Nanobody variants against a Gallaecimonas STAS domain-containing protein

Target sequence: MSLDIRWQSPELQLAGTLDRNTVPGLWQRRASFVGLKTLAVNGLDKVDTAGLAVLLDLCERYPEVRVTGASERLKKLAELGDLEDILPIEHS

Starting nanobody, numbered sequentially along the chain: EVQLVESGGGLVQAGGSLRLSCVASGINLSLLPVAWYRQPPGNERDWVATILRTRTIYADSVKGRFTVSRDNAKNTLYLQMNSLEPEDTATYYCWDLSNNIWGQGTLVTVSS

The two are predicted to dock like this:
Amino acid sequence: MSLDIRWQSPELQLAGTLDRNTVPGLWQRRASFVGLKTLAVNGLDKVDTAGLAVLLDLCERYPEVRVTGASERLKKLAELGDLEDILPIEHS
Amino acid sequence: EVQLVESGGGLVQAGGSLRLSCVASGINLSLLPVAWYRQPPGNERDWVATILRTRTIYADSVKGRFTVSRDNAKNTLYLQMNSLEPEDTATYYCWDLSNNIWGQGTLVTVSS
């Protein structure tokens, strides 16, 4: 498994690969992050559109969440899908 | 027993339309994220669309031409494919993210 998930409330850190092969493991835990406010994705080396879909589900489920450390690839995927308004990427 | 069964594939002329179905049993599609993927001959599976509770996300290559809808009473997901191109030729699969279950696929062939 090439996805590492670290939950230290209120921060969820994701590292490694987030794609269709690793997403089911994160998906199974999606309701377990009560109080989630920061979704730190600076450690992601790879993300595909299945990965993007699970990130969006987390953002919908936890509406106060901000996404930090988004790579240029993740930002591009969000742009291509017209998802910038629902993927709350923190810019700085 | 959880199963997904795709249907509706076939031969269609370029510019034509086709509607695919994904019928689920043993799970309730109304609450689950489901995705459509396609595998062109000799290639890897490519993502087509993902259905979330509040939004459907499309691959750029199909956006504006393909539309996903859902009939919860029939536990069925649909992929409406319009303005088909030969590059859309592939076996189309639905995928249940929560259980990591794939259907057997339905072949779509678009001729010029």
């Amino acid at each position: 498994m090439s996805l590492d998930i670290r939950w230290q409330s209120p921060e969820l850190q994701l590292a490694g690969t987030l794609d269709r092969n690793t997403v089911p493991g994160l998906w199974q835990r999606r309701a377990s992050f009560v109080g989630l406010k920061t979704l730190a994705v600076n450690g992601l080396d790879k993300v595909d559109t299945a990965g993007l879909a699970v990130l969006l589900d987390l953002c919908e489920r936890y509406p106060e969440v901000r996404v930090t450390g988004a790579s240029e690839r993740l930002k591009k995927l969000a742009e291509l899908g017209d998802l910038e308004d629902i993927l709350p990427i923190e810019h700085s | 027993e959880v199963q997904l069964v795709e249907s509706g594939g076939g031969l269609v002329q370029a510019g034509g339309s086709l509607r695919l179905s994904c019928v689920a049993s043993g799970i309730n599609l109304s609450l689950l994220p489901v995705a459509w993927y396609r595998q062109p001959p000799g290639n890897e599976r490519d993502w087509v669309a993902t259905i979330l509770r509040t939004r459907t996300i499309y691959a750029d290559s199909v956006k504006g031409r393909f539309t996903v809808s859902r009939d919860n009473a029939k536990n069925t997901l649909y992929l409406q494919m319009n303005s088909l191109e030969p590059e859309d030729t592939a076996t189309y699969y639905c995928w249940d993210l929560s259980n990591n279950i794939w259907g057997q696929g339905t072949l779509v062939t678009v001729s010029s």

All structures and binding outcomes here were computed, and none was measured experimentally.

The first variant combined L29S and L52V, and computed binding went up. In CDR2, Leu52 had rested against the target's Ala53 and Leu56; the shorter valine met Ala53 and Leu83, while binder Arg53 gained a salt bridge to Glu60. Position 29 made no lasting contact, suggesting that valine mattered more. Both mutations were kept.

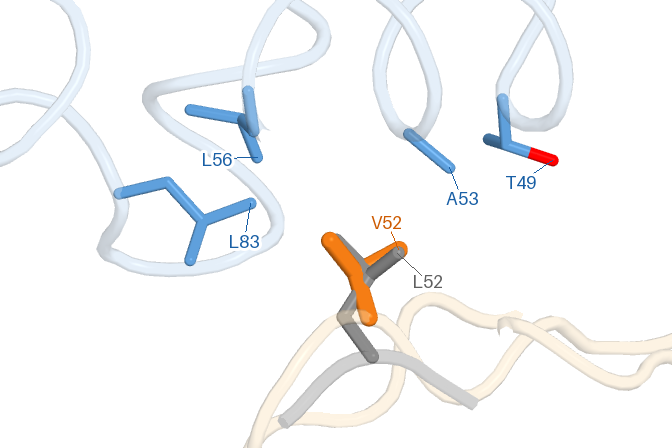
L52V (old side chain gray and overlaid on the new pose, new one orange) with target Thr49, Ala53, Leu56 and Leu83 in blue. Here and below, any dashes link polar atoms that lie close in one sampled model; the text goes by what most predictions agree on, which may be fewer bonds.

With R55M and N100Y, computed binding fell sharply, and no reliable pose emerged. Binder Arg55 had bonded to the target's Asp85 and the Asp82 backbone, while Asn100 had touched Pro24. Methionine cannot reproduce those polar bonds, although the tyrosine may also have interfered.

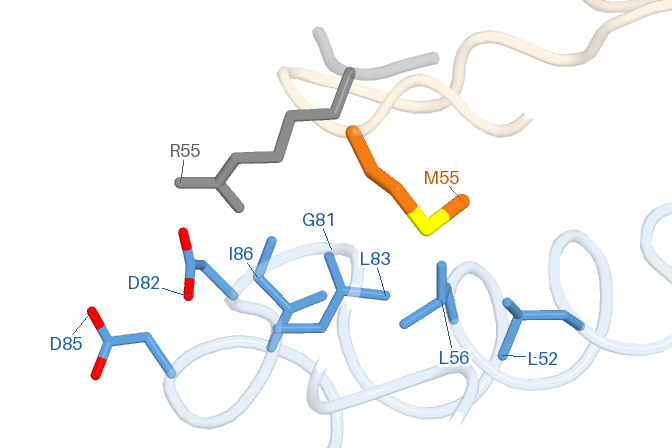
R55M near target Asp82, Leu83 and Asp85.

T50Y with L97V lowered computed binding. Binder Tyr50 reached the target's Ala50 and Ala53 but lacked threonine's hydrogen bond to Thr49. In CDR3, Leu97 had lain against Val23, Trp27 and Ala50, whereas valine only grazed Val23 and Pro24. The pose shifted, possibly reflecting both changes.

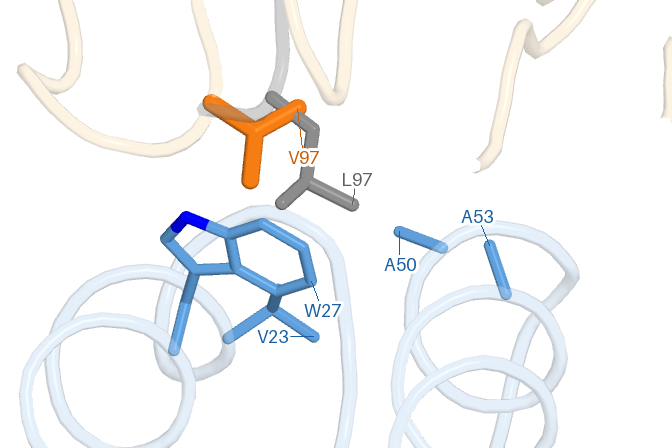
L97V near target Val23, Trp27 and Ala50.

Computed binding also went down with L32Y and L97F. Tyr32 lost leucine's faint contact with target Trp27. Phe97 exchanged Ala50 for Ala53 and Val54, while binder Pro33 lost Ala53 and Thr50 lost Thr49, so the ring may have displaced its neighbours.

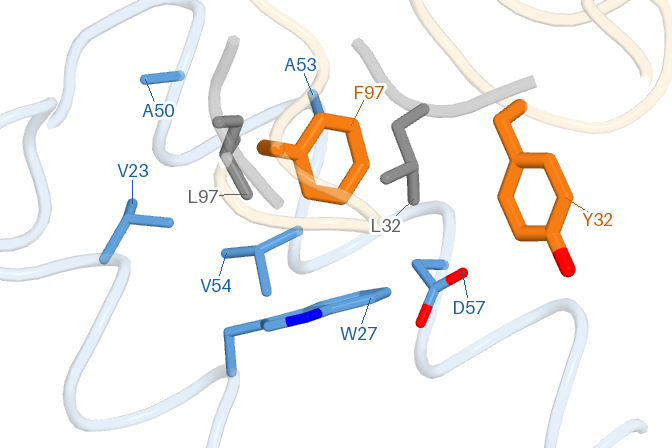
L97F and L32Y near target Val23, Trp27, Ala53 and Val54.

P33I and S98A raised computed binding and were carried forward. Ile33 in CDR1 retained the contacts with target Trp27 and Ala53, and Ala98 stayed against Trp27. More nonpolar side chains plausibly suited this indole ring, though their contributions could not be separated. Binder Ile57 also regained Leu83.

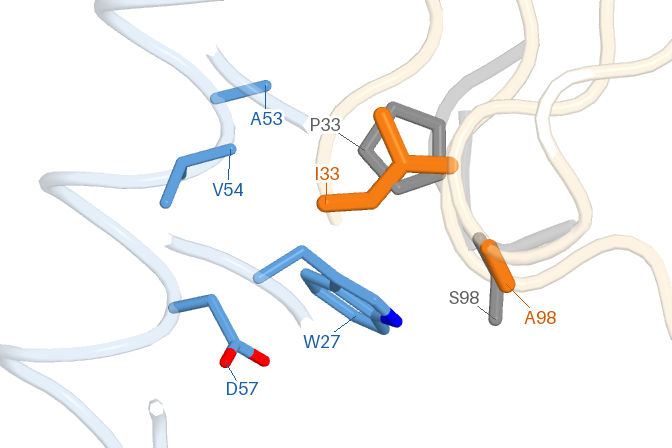
P33I and S98A near target Trp27, Ala53 and Val54.

The next variant, I57F with L97W, sent computed binding far down and gave no dependable pose. Binder Ile57 had fitted against the target's Thr49, Gly81 and Leu83, and Leu97 against Val23, Trp27 and Val54. Either aromatic replacement may have been too bulky.

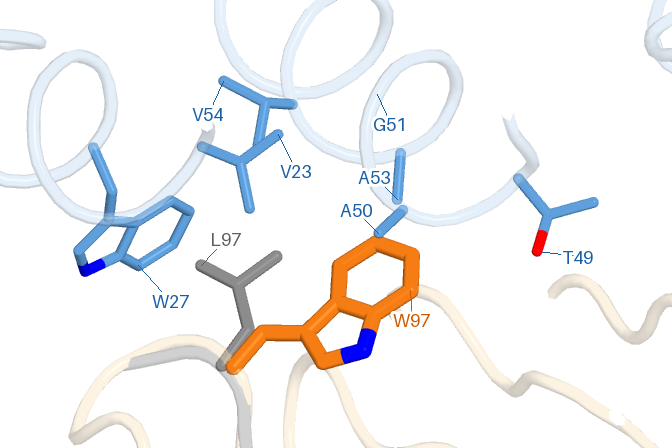
L97W, overlaid on the earlier pose, near target Val23, Trp27 and Val54.

For T56Y and A98G, computed binding went down. Without the alanine methyl group, Gly98 scarcely reached target Trp27. Tyr56 lost threonine's marginal contact with Gly81, and binder Thr50 and Ile57 no longer packed against Thr49. Reduced nonpolar contact was a likely cause.

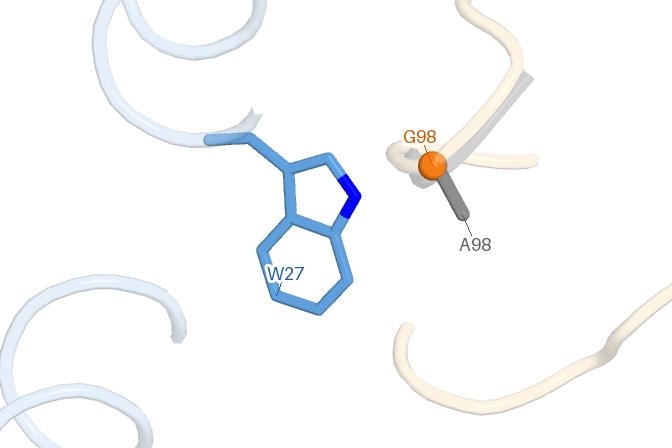
A98G beside target Trp27.

I33A together with V52L produced a large drop in computed binding, leaving the pose uncertain. Ile33 had covered the target's Trp27 and Ala53, and Val52 its Ala53 and Leu56. Alanine offered less hydrophobic surface, while leucine may have fitted less well beside Ala53.

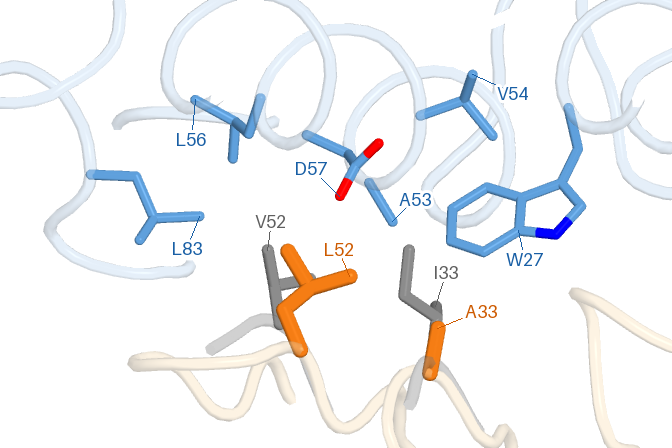
V52L and I33A, overlaid on the earlier pose, near target Trp27, Ala53 and Leu56.

When V52L was paired with S30N instead, computed binding again dropped steeply. The leucine kept target Ala53 but lost Leu56. Neither serine nor asparagine at position 30 held a contact, which pointed to leucine's shape, although the lost contact alone hardly explained so large a decline.

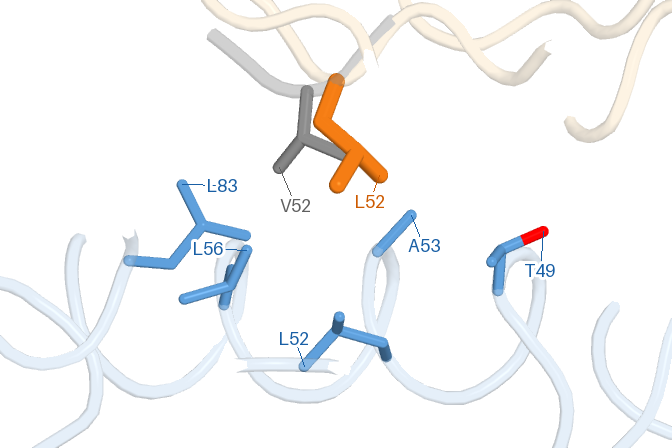
V52L near target Ala53, Leu56 and Leu83.

L32F and R55I reduced computed binding. Phe32 lay on target Trp27, as leucine had. Ile55 preserved the contact with Leu83 but gave up arginine's bonds to Asp85 and the Asp82 backbone, suggesting that hydrophobic contact alone was insufficient on this partly acidic loop.

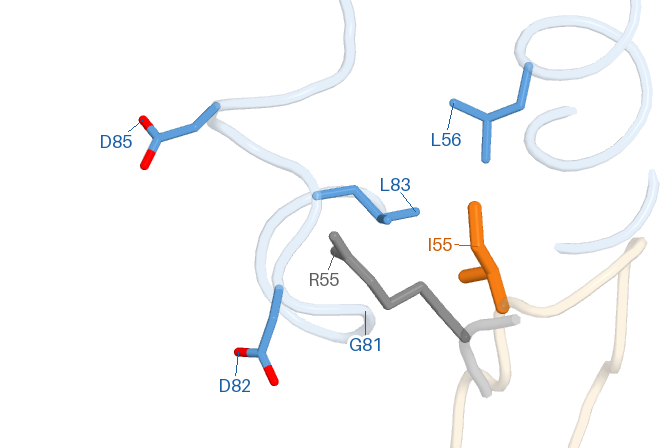
R55I near target Asp82, Leu83 and Asp85.

Computed binding went far down with T50R and I57V, and the nanobody adopted a different pose. Arg50 bonded to the target's Asp82 backbone instead of Thr49, and Val57 lost isoleucine's contacts with Thr49, Gly81 and Leu83. The long, charged arginine probably could not occupy threonine's compact site.

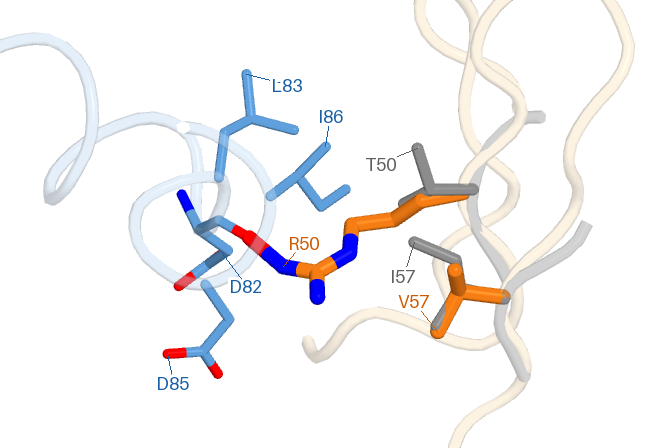
T50R and I57V, with the old binder overlaid on the new pose, near target Asp82 and Leu83.

With R55Y and W95G, computed binding went up, making this the best design so far. Tyr55 gave up the bonds to target Asp82 and Asp85, but kept Leu83, added Ile86 and hydrogen-bonded to Glu60. A ring tipped with a hydroxyl appeared to suit this mixed surface. Gly95 abandoned tryptophan's contacts with Arg20, Val23 and Ala50, perhaps allowing the accompanying shift in pose, in which binder Ile33 reached Val54 and Arg53 reached Asp57.

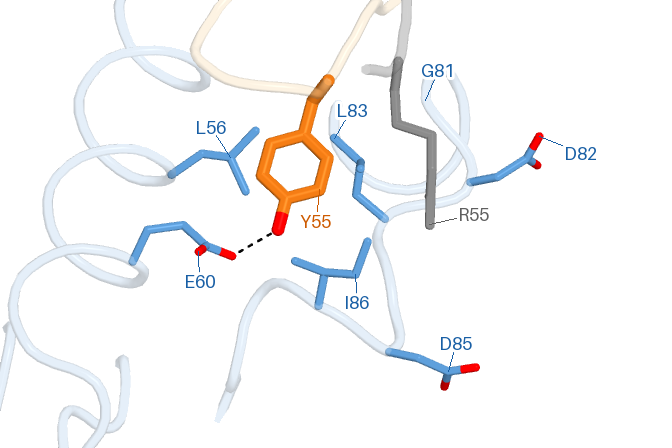
R55Y near target Glu60, Leu83, Asp85 and Ile86.

L32D and V34A brought another rise in computed binding, and both were retained. Asp32 lay against target Trp27 like the leucine before it, and position 34 stayed off the interface. Binder Val52 gained a contact with Trp27, but the contacts did not otherwise explain the gain.

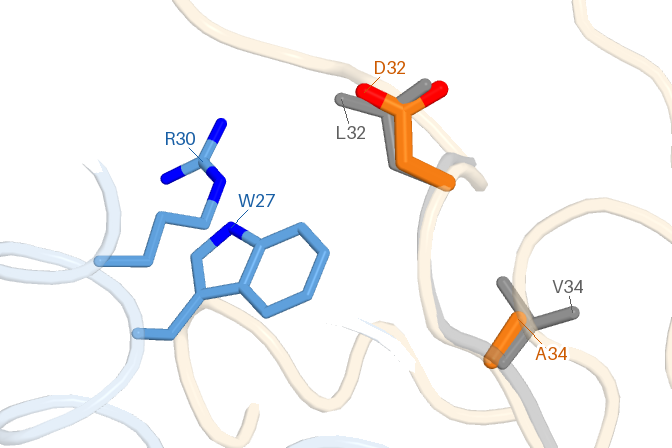
L32D and V34A with target Trp27 and Arg30.

S29A with the reversion Y55R took computed binding down. Arginine formed a salt bridge with target Glu60 and kept Ile86, but lost tyrosine's contacts with Leu56 and Leu83; binder Val52 also left Trp27. As position 29 remained uninvolved, the ring's packing seemed worth more than the charge pair.

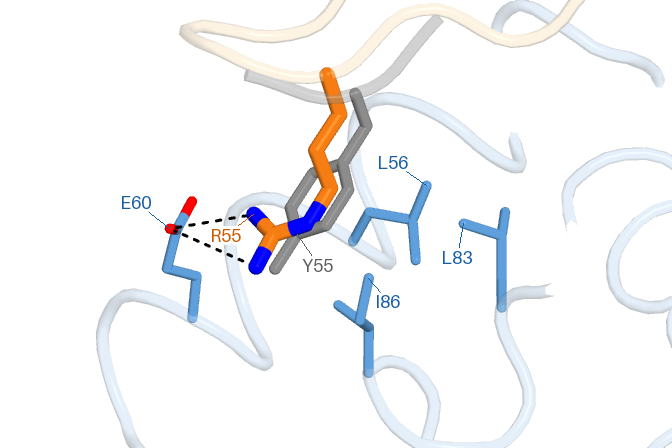
Y55R near target Leu56, Glu60, Leu83 and Ile86.

Computed binding declined with R53K and N99Y. Lys53 formed salt bridges to both target Asp57 and Glu60, without arginine's packing on them or its closeness to the like-charged Arg61. However, binder Tyr55 lost its Glu60 hydrogen bond, Ile33 lost Val54 and Val52 lost Trp27, which may have outweighed the better charge pairing. Position 99 only brushed Pro24 in either form.

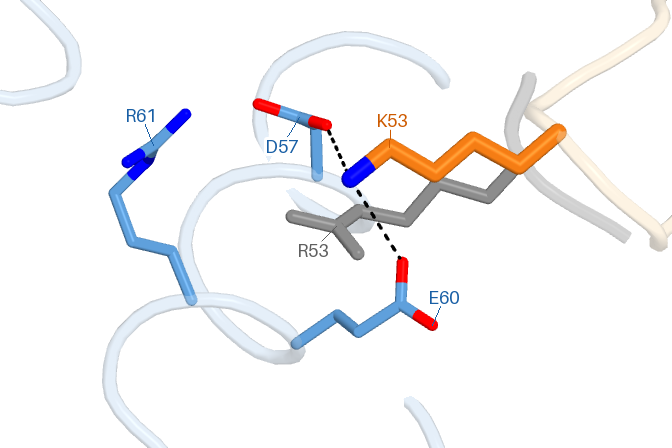
R53K near target Asp57, Glu60 and Arg61.

A large fall in computed binding followed T50S and Y58K. Serine kept a hydroxyl, yet lost both the hydrogen bond and the packing with target Thr49, suggesting that threonine's methyl group helped to seat it. Position 58 remained peripheral, grazing Gly81 instead of Leu80. Binder Trp47 also lost its Thr49 bond, and Ile33 left Ala53 and Val54.

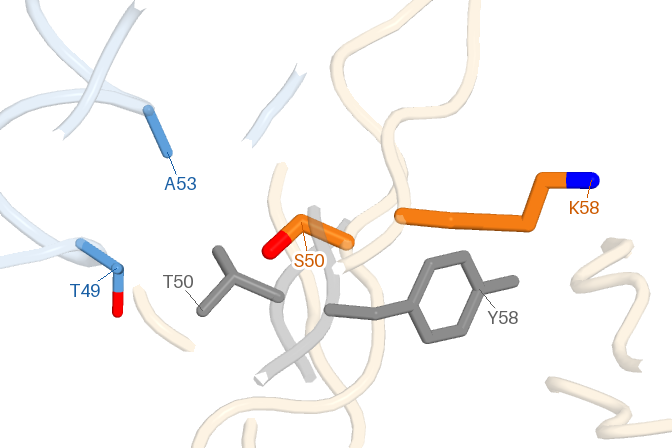
T50S and Y58K with target Thr49 and Ala53.

V52L with Y55N drove computed binding far down. The leucine held the target's Ala53 and Leu56 but not Trp27. Asn55, apparently too short and polar, just skimmed Ile86 and lost Leu56, Glu60 and Leu83. Both mutations probably contributed.

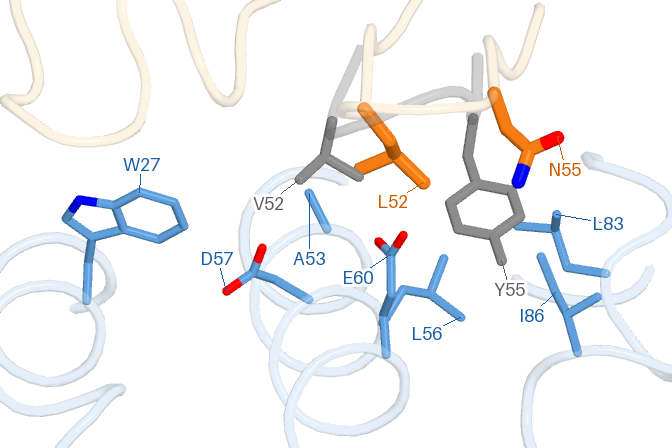
V52L and Y55N near target Trp27, Leu56, Glu60, Leu83 and Ile86.

For T50R and L97R, computed binding went down and the pose changed. Arg50 left target Thr49 for salt bridges with Asp82 and Asp85, while Arg97 traded leucine's contact with Ala50 for a bond to the Leu80 backbone. These polar bonds apparently did not compensate for the original fit.

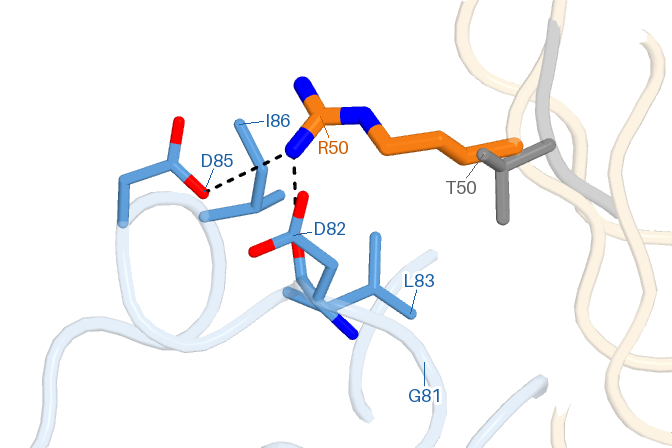
T50R, with the old binder overlaid on the new pose, near target Asp82, Leu83 and Asp85.

D32I and V52W left computed binding about level and were not adopted. Ile32 still touched target Trp27. Trp52 lost Trp27 but kept Ala53 and Leu56, reached Glu60 and Ile86, and hydrogen-bonded to Asp57. Binder Arg53 stopped packing on Asp57 and Trp47 left Leu80, so gains and losses may have cancelled. Position 52 evidently had room for a large residue.

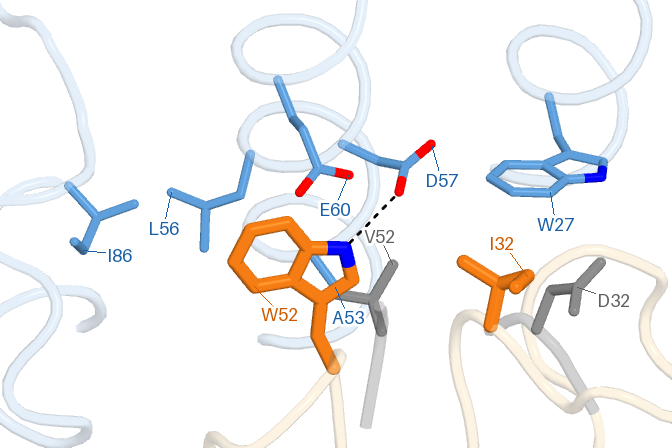
V52W and D32I near target Trp27, Ala53, Leu56, Asp57 and Glu60.

The best design overall carried L29S, L32D, P33I, V34A, L52V, R55Y, W95G and S98A. Its modelled interface was confident, and its computed binding was far above that of the starting nanobody.

Final sequence: EVQLVESGGGLVQAGGSLRLSCVASGINSSLDIAAWYRQPPGNERDWVATIVRTYTIYADSVKGRFTVSRDNAKNTLYLQMNSLEPEDTATYYCGDLANNIWGQGTLVTVSS

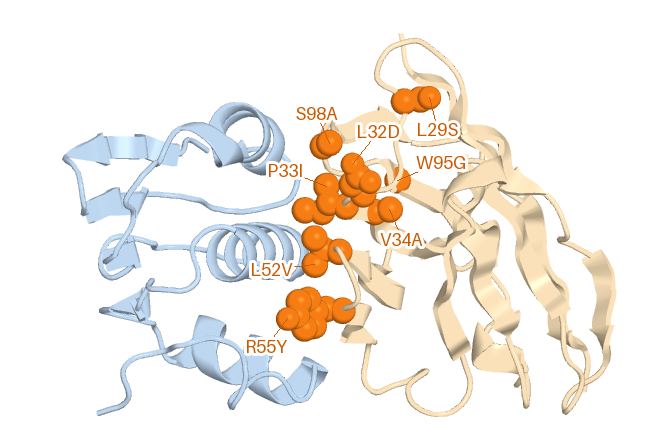
The final complex, with the target pale blue, the binder pale orange and side chains that differ from the start as orange spheres.

Although mutations were always tested in pairs, the predictions favored a consistent pattern. The target's helical surface at Trp27, Ala50, Ala53, Val54 and Leu56 was best covered by aliphatic side chains: binder Ile33, Val52, Leu97 and Ala98. Target Thr49 favored the compact, hydrogen-bonding Thr50, supported by framework Trp47. The patch formed by Leu56, Glu60, Leu83 and Ile86 suited the ring and hydroxyl of Tyr55, with binder Ile57 also on Leu83 and Arg53 pairing with the nearby Asp57.

The predictions disfavored variants with leucine at binder position 52, although tryptophan was tolerated, and those that replaced Thr50, Ile57 or Leu97, shrank Ile33 or Ala98, or put an aromatic ring at position 32. Extra salt bridges did not raise computed binding when they came at the expense of close packing.